Designing an antibody against the flagellar chaperone FliS

The target is the flagellar export chaperone FliS from a Chloroflexota bacterium: MAPVPYYAYARAQATTSSQAELAVLLYRGAVRFAAKARIQLSSRDLEGTHKSLLRAQEVLVELMIGFKPGSDQFSQDLFGLHNYIYERLYEANIRKDVAPLDEALRHLRELLETWESISLPPSARPAAASVVSIDRHC

The starting antibody Fv, numbered sequentially along each chain: VH: QVQLVQSGAEVKKPGSSVKVSCEASGVSINDYGFSWVRQAPGQGLEWMGGIIPVYGTTNYAQKFQGRVTITADGLTSTVYMELSRLRSEDTAVYFCARDLGSLFLGFFGLAIWGQGTMVTVSA VL: DIQMTQSPSSLSASVGDRVTITCRASQSIDIFVNWYQQKPGKAPSLLIFSASSLQSGVPSRFSGSGSGTDFTLTISSLQPEDFATYYCQQSLDDPLTFGQGTKVEIK

Modelled complex:
Amino acid sequence: MAPVPYYAYARAQATTSSQAELAVLLYRGAVRFAAKARIQLSSRDLEGTHKSLLRAQEVLVELMIGFKPGSDQFSQDLFGLHNYIYERLYEANIRKDVAPLDEALRHLRELLETWESISLPPSARPAAASVVSIDRHC
Amino acid sequence: QVQLVQSGAEVKKPGSSVKVSCEASGVSINDYGFSWVRQAPGQGLEWMGGIIPVYGTTNYAQKFQGRVTITADGLTSTVYMELSRLRSEDTAVYFCARDLGSLFLGFFGLAIWGQGTMVTVSA
Amino acid sequence: DIQMTQSPSSLSASVGDRVTITCRASQSIDIFVNWYQQKPGKAPSLLIFSASSLQSGVPSRFSGSGSGTDFTLTISSLQPEDFATYYCQQSLDDPLTFGQGTKVEIK
Repeated sequence: MAPVPYYAYARAQATTSSQAELAVLLYRGAVRFAAKARIQLSSRDLEGTHKSLLRAQEVLVELMIGFKPGSDQFSQDLFGLHNYIYERLYEANIRKDVAPLDEALRHLRELLETWESISLPPSARPAAASVVSIDRHC
Repeated sequence: QVQLVQSGAEVKKPGSSVKVSCEASGVSINDYGFSWVRQAPGQGLEWMGGIIPVYGTTNYAQKFQGRVTITADGLTSTVYMELSRLRSEDTAVYFCARDLGSLFLGFFGLAIWGQGTMVTVSA
Repeated sequence: DIQMTQSPSSLSASVGDRVTITCRASQSIDIFVNWYQQKPGKAPSLLIFSASSLQSGVPSRFSGSGSGTDFTLTISSLQPEDFATYYCQQSLDDPLTFGQGTKVEIK
């Protein structure tokens, strides 16, 4: 029997024990696909660039499905940031342009670092770790 | 506890094929990606290819393209690697390994390894 | 293909020593490097993934650092069970490639 279609978020949920671990997995995947696209773009592999950016965009869609905005400002800001990154990846793909791609990568790396520090046990956290704020009222 | 158990050692003649099995226990193989890595005697590790069983997608190192086939059977929770047109330099231990995650066609890191299968190719 | 060059190829150390192994990628691989430990006659085991993330069950004396092209595995205080061969591996692009290995031997 053919497998039922599934989304990256739902599949990752079956293999993780927390929302933070799920977020880390998804952000790591998005960084991987975007970073691969960055290499492919530099080597003028436009077909590879297209495929890798589509995969990164798919991960952002999964993030937006999994982190729906609620009534609180944090969830709304996070959704807005995910959507902004998606738009940057889309523009990078349409234009084959490294500038929006590098911007998307910067945001994704910051998100990954932030969520990794949240998912660690307190005893394993680096003393100097910083948390990226997405509060627009800072 | 997740374990990967591979089929036993094999002795093969040049020009023949070998098919090594890797049975996963304690988990559905559709939740993870799997890789095959070989190690010739006294040498380092060499990635051969991988499979994401739920998508049915495979990816092979160029060196082995056309000679290696990686397949999976969800009903038996078994991943297979078949290497054809064997040569003496294919003598190696062949490992299967499970990746950290299954979300993407790429691989993040090989967290769980089978015990290895020695394949000896000699006339 | 992305080539991974490890240094040194071998080293001798005593229990309690701080050991540093380096790995250089032929092009940027972001954070996508893994480190494995292998003892003779055994399968490799994952120590570090994504440059600095410690695999579950791995002692805290192991740490990884780096991004881009230069990466380091550090063992802060070498233990008897740490005498083994260590491999880095890039996981950004196909084919996934390993460094040639670093053998850590007892002095």

All structures and binding changes here are computed predictions, unconfirmed by measurement.

1. After VH F108->L, VL Q27->K and VL S91->R, how well does this binder bind? Result: far less well, the prediction says. Originally, VH F108 lies against target L25, G29 and R32, VL S91 makes a backbone hydrogen bond to target R32, and VL Q27 grazes target I39. The mutant cannot be placed reliably. An arginine beside target R32 may be repelled, though no replacement is tested alone.

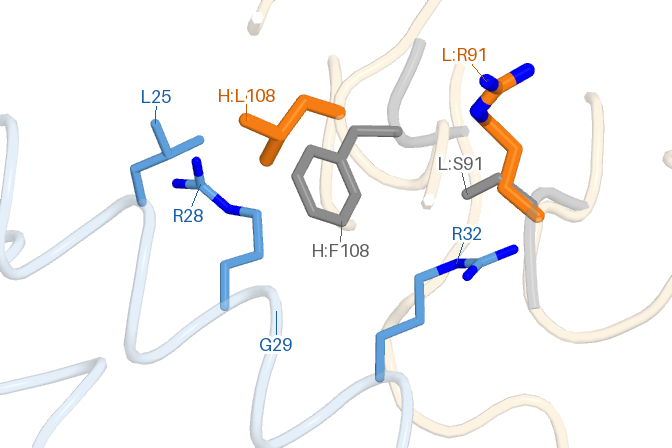
VH F108->L and VL S91->R laid onto the earlier pose near target L25, G29 and R32, with old side chains gray, new ones orange and target residues blue. Here and below, any dashes link polar atoms that lie close in one sampled model; some don't hold up in repeat predictions, and the text doesn't count them.

2. If the mutant with VH Y55->F, VH F104->L and VL D30->I were made, would it lose grip on the target? Result: yes, its predicted grip loosens sharply. No dependable complex emerges. VH Y55 has no lasting contact to lose, so the likelier costs are the VH F104 ring against target V59 and the VL D30 salt bridge to target R109.

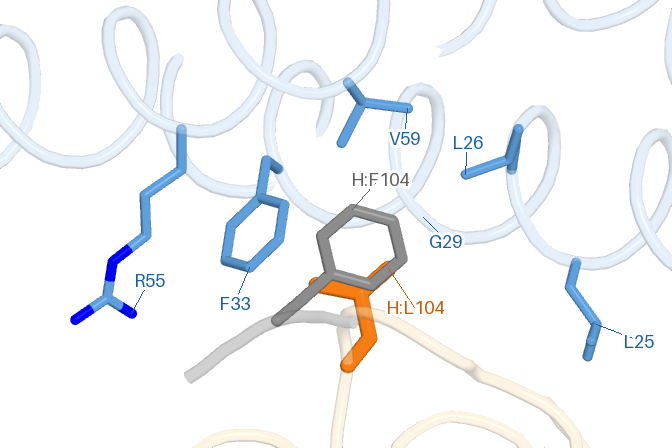
VH F104->L with target L26, F33 and V59.

3. Do VH F108->Y and VL D93->E make the association less stable? Result: yes, it is predicted to be less stable. The binder repositions, and VH Y108 meets target R28 instead of L25, G29 and R32. The longer VL E93 still touches target K36 but loses the salt bridge. A new contact between VH F104 and target L26 apparently cannot compensate.

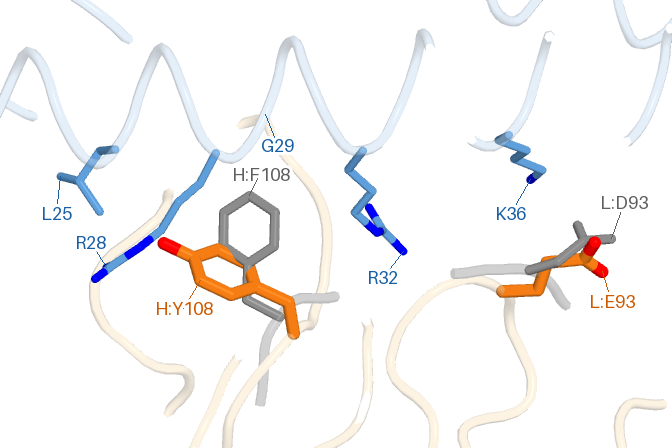
VH F108->Y and VL D93->E with target R28, R32 and K36.

4. After VH L103->I and VL F32->W, how well does this binder bind? Result: probably much less well than before. VH L103 only brushes target Y9, whereas VL F32 rests on target V31 and R32. The mutant's placement is uncertain, but tryptophan may be too bulky for that spot.

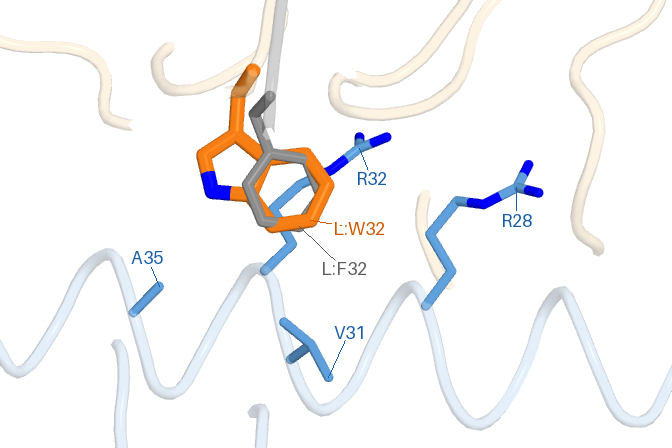
VL F32->W with target V31 and R32.

5. Would a mutant with VH L103->Y, VL I31->A and VL D93->S lose grip? Result: yes, its grip is expected to loosen. VH Y103 reaches target Y6 and Y9 and hydrogen-bonds to the backbone of target P5. As the binder moves, VH F107 gains a backbone hydrogen bond to target R32, but VH F108 leaves target L25. The smaller VL side chains give up a light touch on target L112 and the salt bridge to target K36. These losses seem to outweigh the gains.

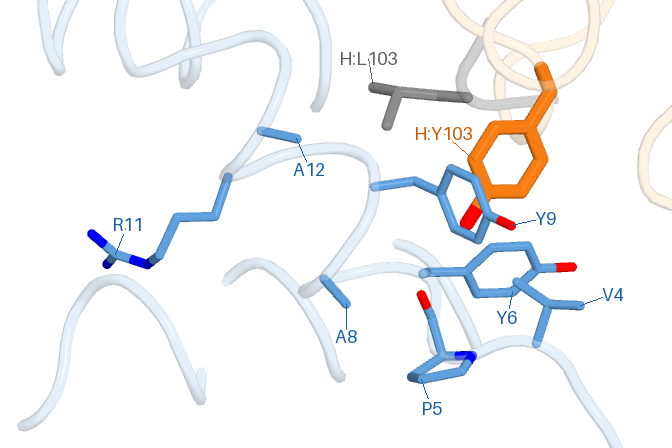
VH L103->Y with target P5, Y6 and Y9.

6. Do VL Q27->D and VL F32->P make the association less stable? Result: yes, predicted stability falls steeply. The mutant has no trustworthy placement. VL Q27 is peripheral, so suspicion falls on the proline, which removes the ring lying against target V31 and R32 and may distort CDR-L1.

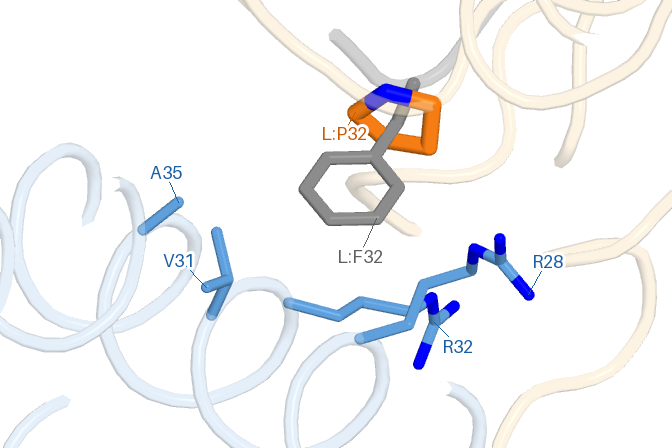
VL F32->P laid onto the earlier pose near target V31 and R32.

7. After VH G101->Y, VH G106->E and VL S53->K, how well does this binder bind? Result: probably better than before. Two CDR-H3 glycines with little or no contact gain side chains. VH Y101 lies against target L25 and R28, hydrogen-bonding to the latter. VH E106 meets target F33 and forms salt bridges with target R32 and R55. VL K53 pairs with target E116, which the serine only skimmed. The binder resettles, with VH F104 on target L25 and L26 and VH F108 off L25. Matching charges plausibly helps, and all three replacements enter the running best.

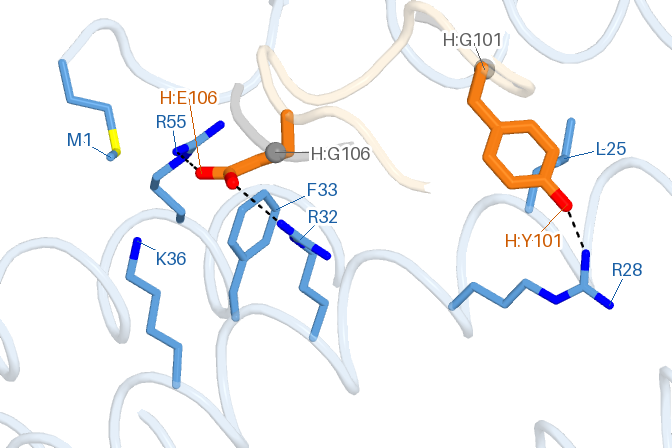
VH G106->E and VH G101->Y with target L25, R28, R32, F33 and R55.

8. Would a mutant with VH F108->V and VL S91->K lose grip? Result: yes, its predicted grip loosens drastically. Both original residues contact target R32, and the mutant finds no convincing arrangement. As in mutant 1, a positive charge arrives near that arginine, although VH 108 again changes too.

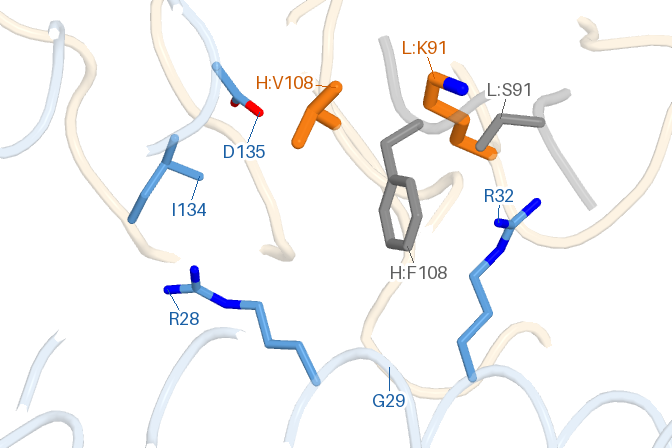
VH F108->V and VL S91->K with target R28, G29 and R32.

9. Do VH S28->T, VH L105->I and VL L92->Y make the association less stable? Result: yes, far less stable in the prediction. Local contacts explain little: VH 28 stays clear of the target, VH 105 still grazes target R55, and VL Y92 keeps leucine's contacts with target R32, K36 and I39. The cost may come from a change in docking, which parts VH L103 from target A12 and breaks the VH F104 backbone hydrogen bond to target R55.

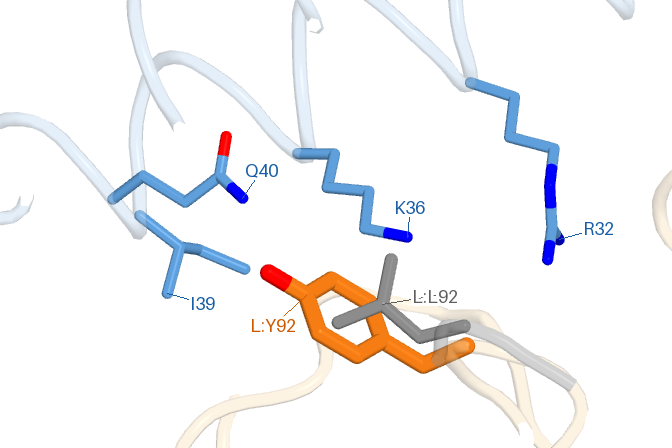
VL L92->Y with target R32, K36 and I39.

10. After VH L100->I, VH F108->E and VL I31->F, how well does this binder bind? Result: better, according to the prediction. VH E108 keeps the old ring's contact with target R32 and adds salt bridges to target R28 and R32. VL F31 reaches target V31 and L112, where isoleucine had no stable contact, while VH 100 stays off the target. VL S50 gains a hydrogen bond to target R28 as VH Y101 lets go of it. The acid and the new ring probably suit their basic and hydrophobic neighbors, and all three replacements join the running best.

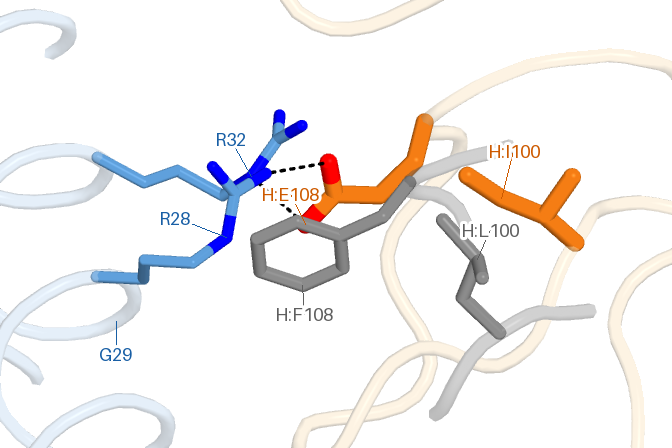
VH F108->E and VH L100->I with target R28, G29 and R32.

11. Would a mutant with VH F104->L, VH L105->I and VL L92->N lose grip? Result: yes, a much looser grip is predicted. In the running best, VH F104 nestles among target A8, L26, G29, F33 and V59, VH L105 touches target R11, and VL L92 spans target R32, A35, K36 and I39. The mutant's position is unresolved, but a smaller side chain at VH 104 and a polar one at VL 92 could weaken both patches.

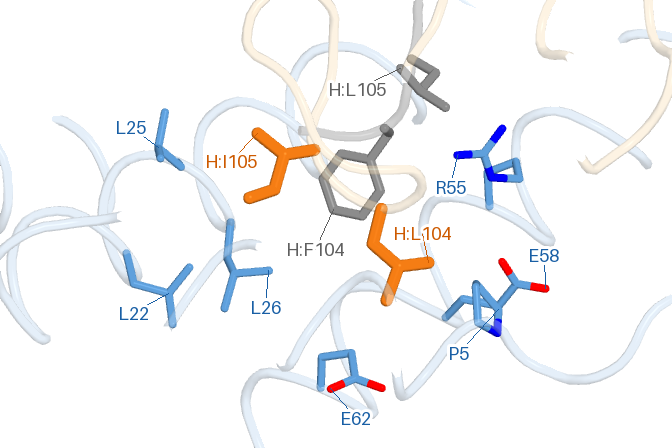
VH F104->L and VH L105->I with target L25, L26 and R55.

12. Do VH G33->P and VL S28->V make the association less stable? Result: no, it is predicted to become more stable. The contacts do not explain why. VH 33 stays off the target, and VL V28 adds only a glancing contact with target R109 to serine's with I39. VL F32 even leaves target V31, and VL K53 loses its salt bridge to target E116. Proline might stiffen CDR-H1. Both replacements pass into the running best.

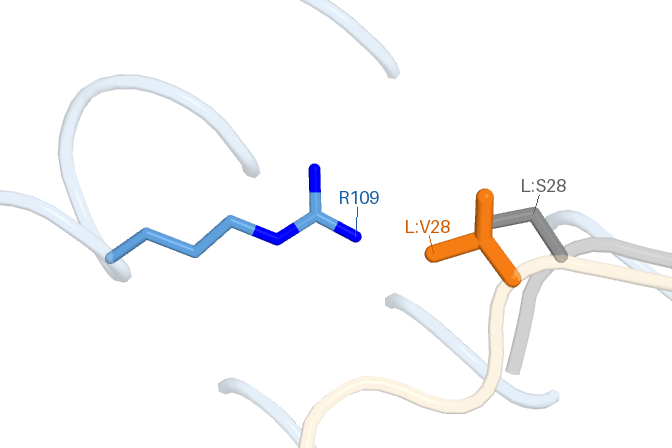
VL S28->V with target R109.

13. After VH D31->L, VH F104->V and VL L92->Q, how well does this binder bind? Result: probably far less well than before. No reliable complex is found. VH D31 has no lasting target contact, so the likely trouble echoes mutant 11: valine covers less of target L26, G29, F33 and V59, and glutamine puts a polar group near target A35 and I39.

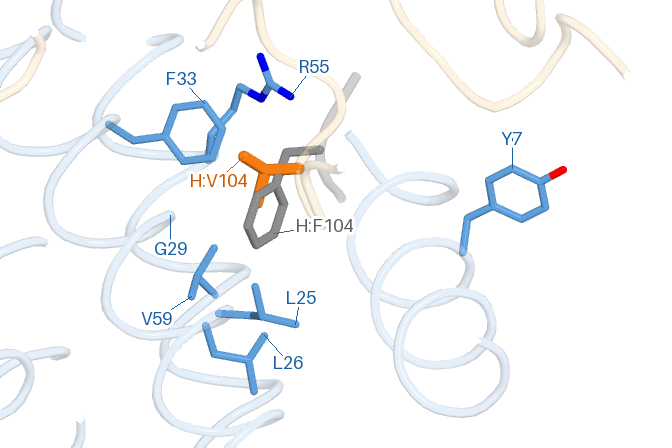
VH F104->V with target L26, G29, F33 and V59.

14. Would a mutant with VH Y101->F, VL F32->L and VL S50->R lose grip? Result: yes, its modelled grip loosens. VH 101, by now disengaged, finds target R11 and T15, VL L32 keeps the contact with target R32, and VL D93 regains its salt bridge to target K36. However, VL R50 trades a hydrogen bond to target R28 for a close approach of like charges, a plausible cost even though VL K53 moves away from that arginine.

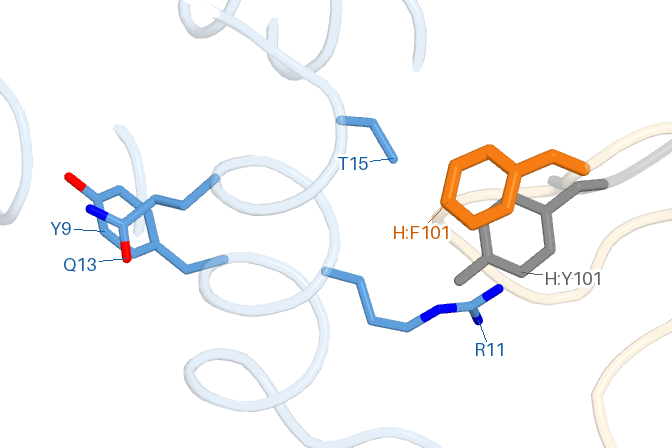
VH Y101->F with target R11 and T15.

The best design overall is mutant 12, predicted to bind far better than the start, with a confidently modelled interface. It carries VH G33->P, L100->I, G101->Y, G106->E and F108->E, plus VL S28->V, I31->F and S53->K.

Its sequence: VH: QVQLVQSGAEVKKPGSSVKVSCEASGVSINDYPFSWVRQAPGQGLEWMGGIIPVYGTTNYAQKFQGRVTITADGLTSTVYMELSRLRSEDTAVYFCARDIYSLFLEFEGLAIWGQGTMVTVSA VL: DIQMTQSPSSLSASVGDRVTITCRASQVIDFFVNWYQQKPGKAPSLLIFSASKLQSGVPSRFSGSGSGTDFTLTISSLQPEDFATYYCQQSLDDPLTFGQGTKVEIK

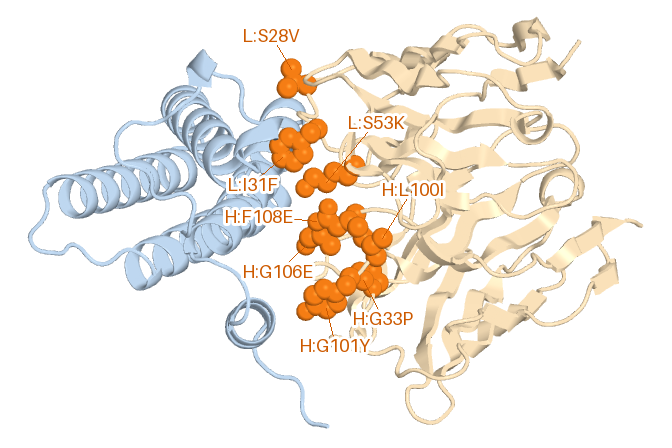
The final complex, with the target pale blue, the binder pale orange and side chains that differ from the start as orange spheres.

What does FliS want from a binder? Every mutant combines replacements, so single-position lessons are inferences. The predictions favor acids facing the basic residues on its helices: VH E106 at target R55, VH E108 at R32, VL D30 at R109 and VL D94 at K36. They also favor hydrophobic side chains between those charges: VH F104 against target L26, G29, F33 and V59, VL F31 against V31 and L112, VL F32 along R32, and VL L92 over A35 and I39. Small serines suit VL 50 and VL 91, which hydrogen-bond to target R28 and R32. The predictions argue against positive charges at those two positions, shrinking VH F104, and replacing VL F32 or VL L92.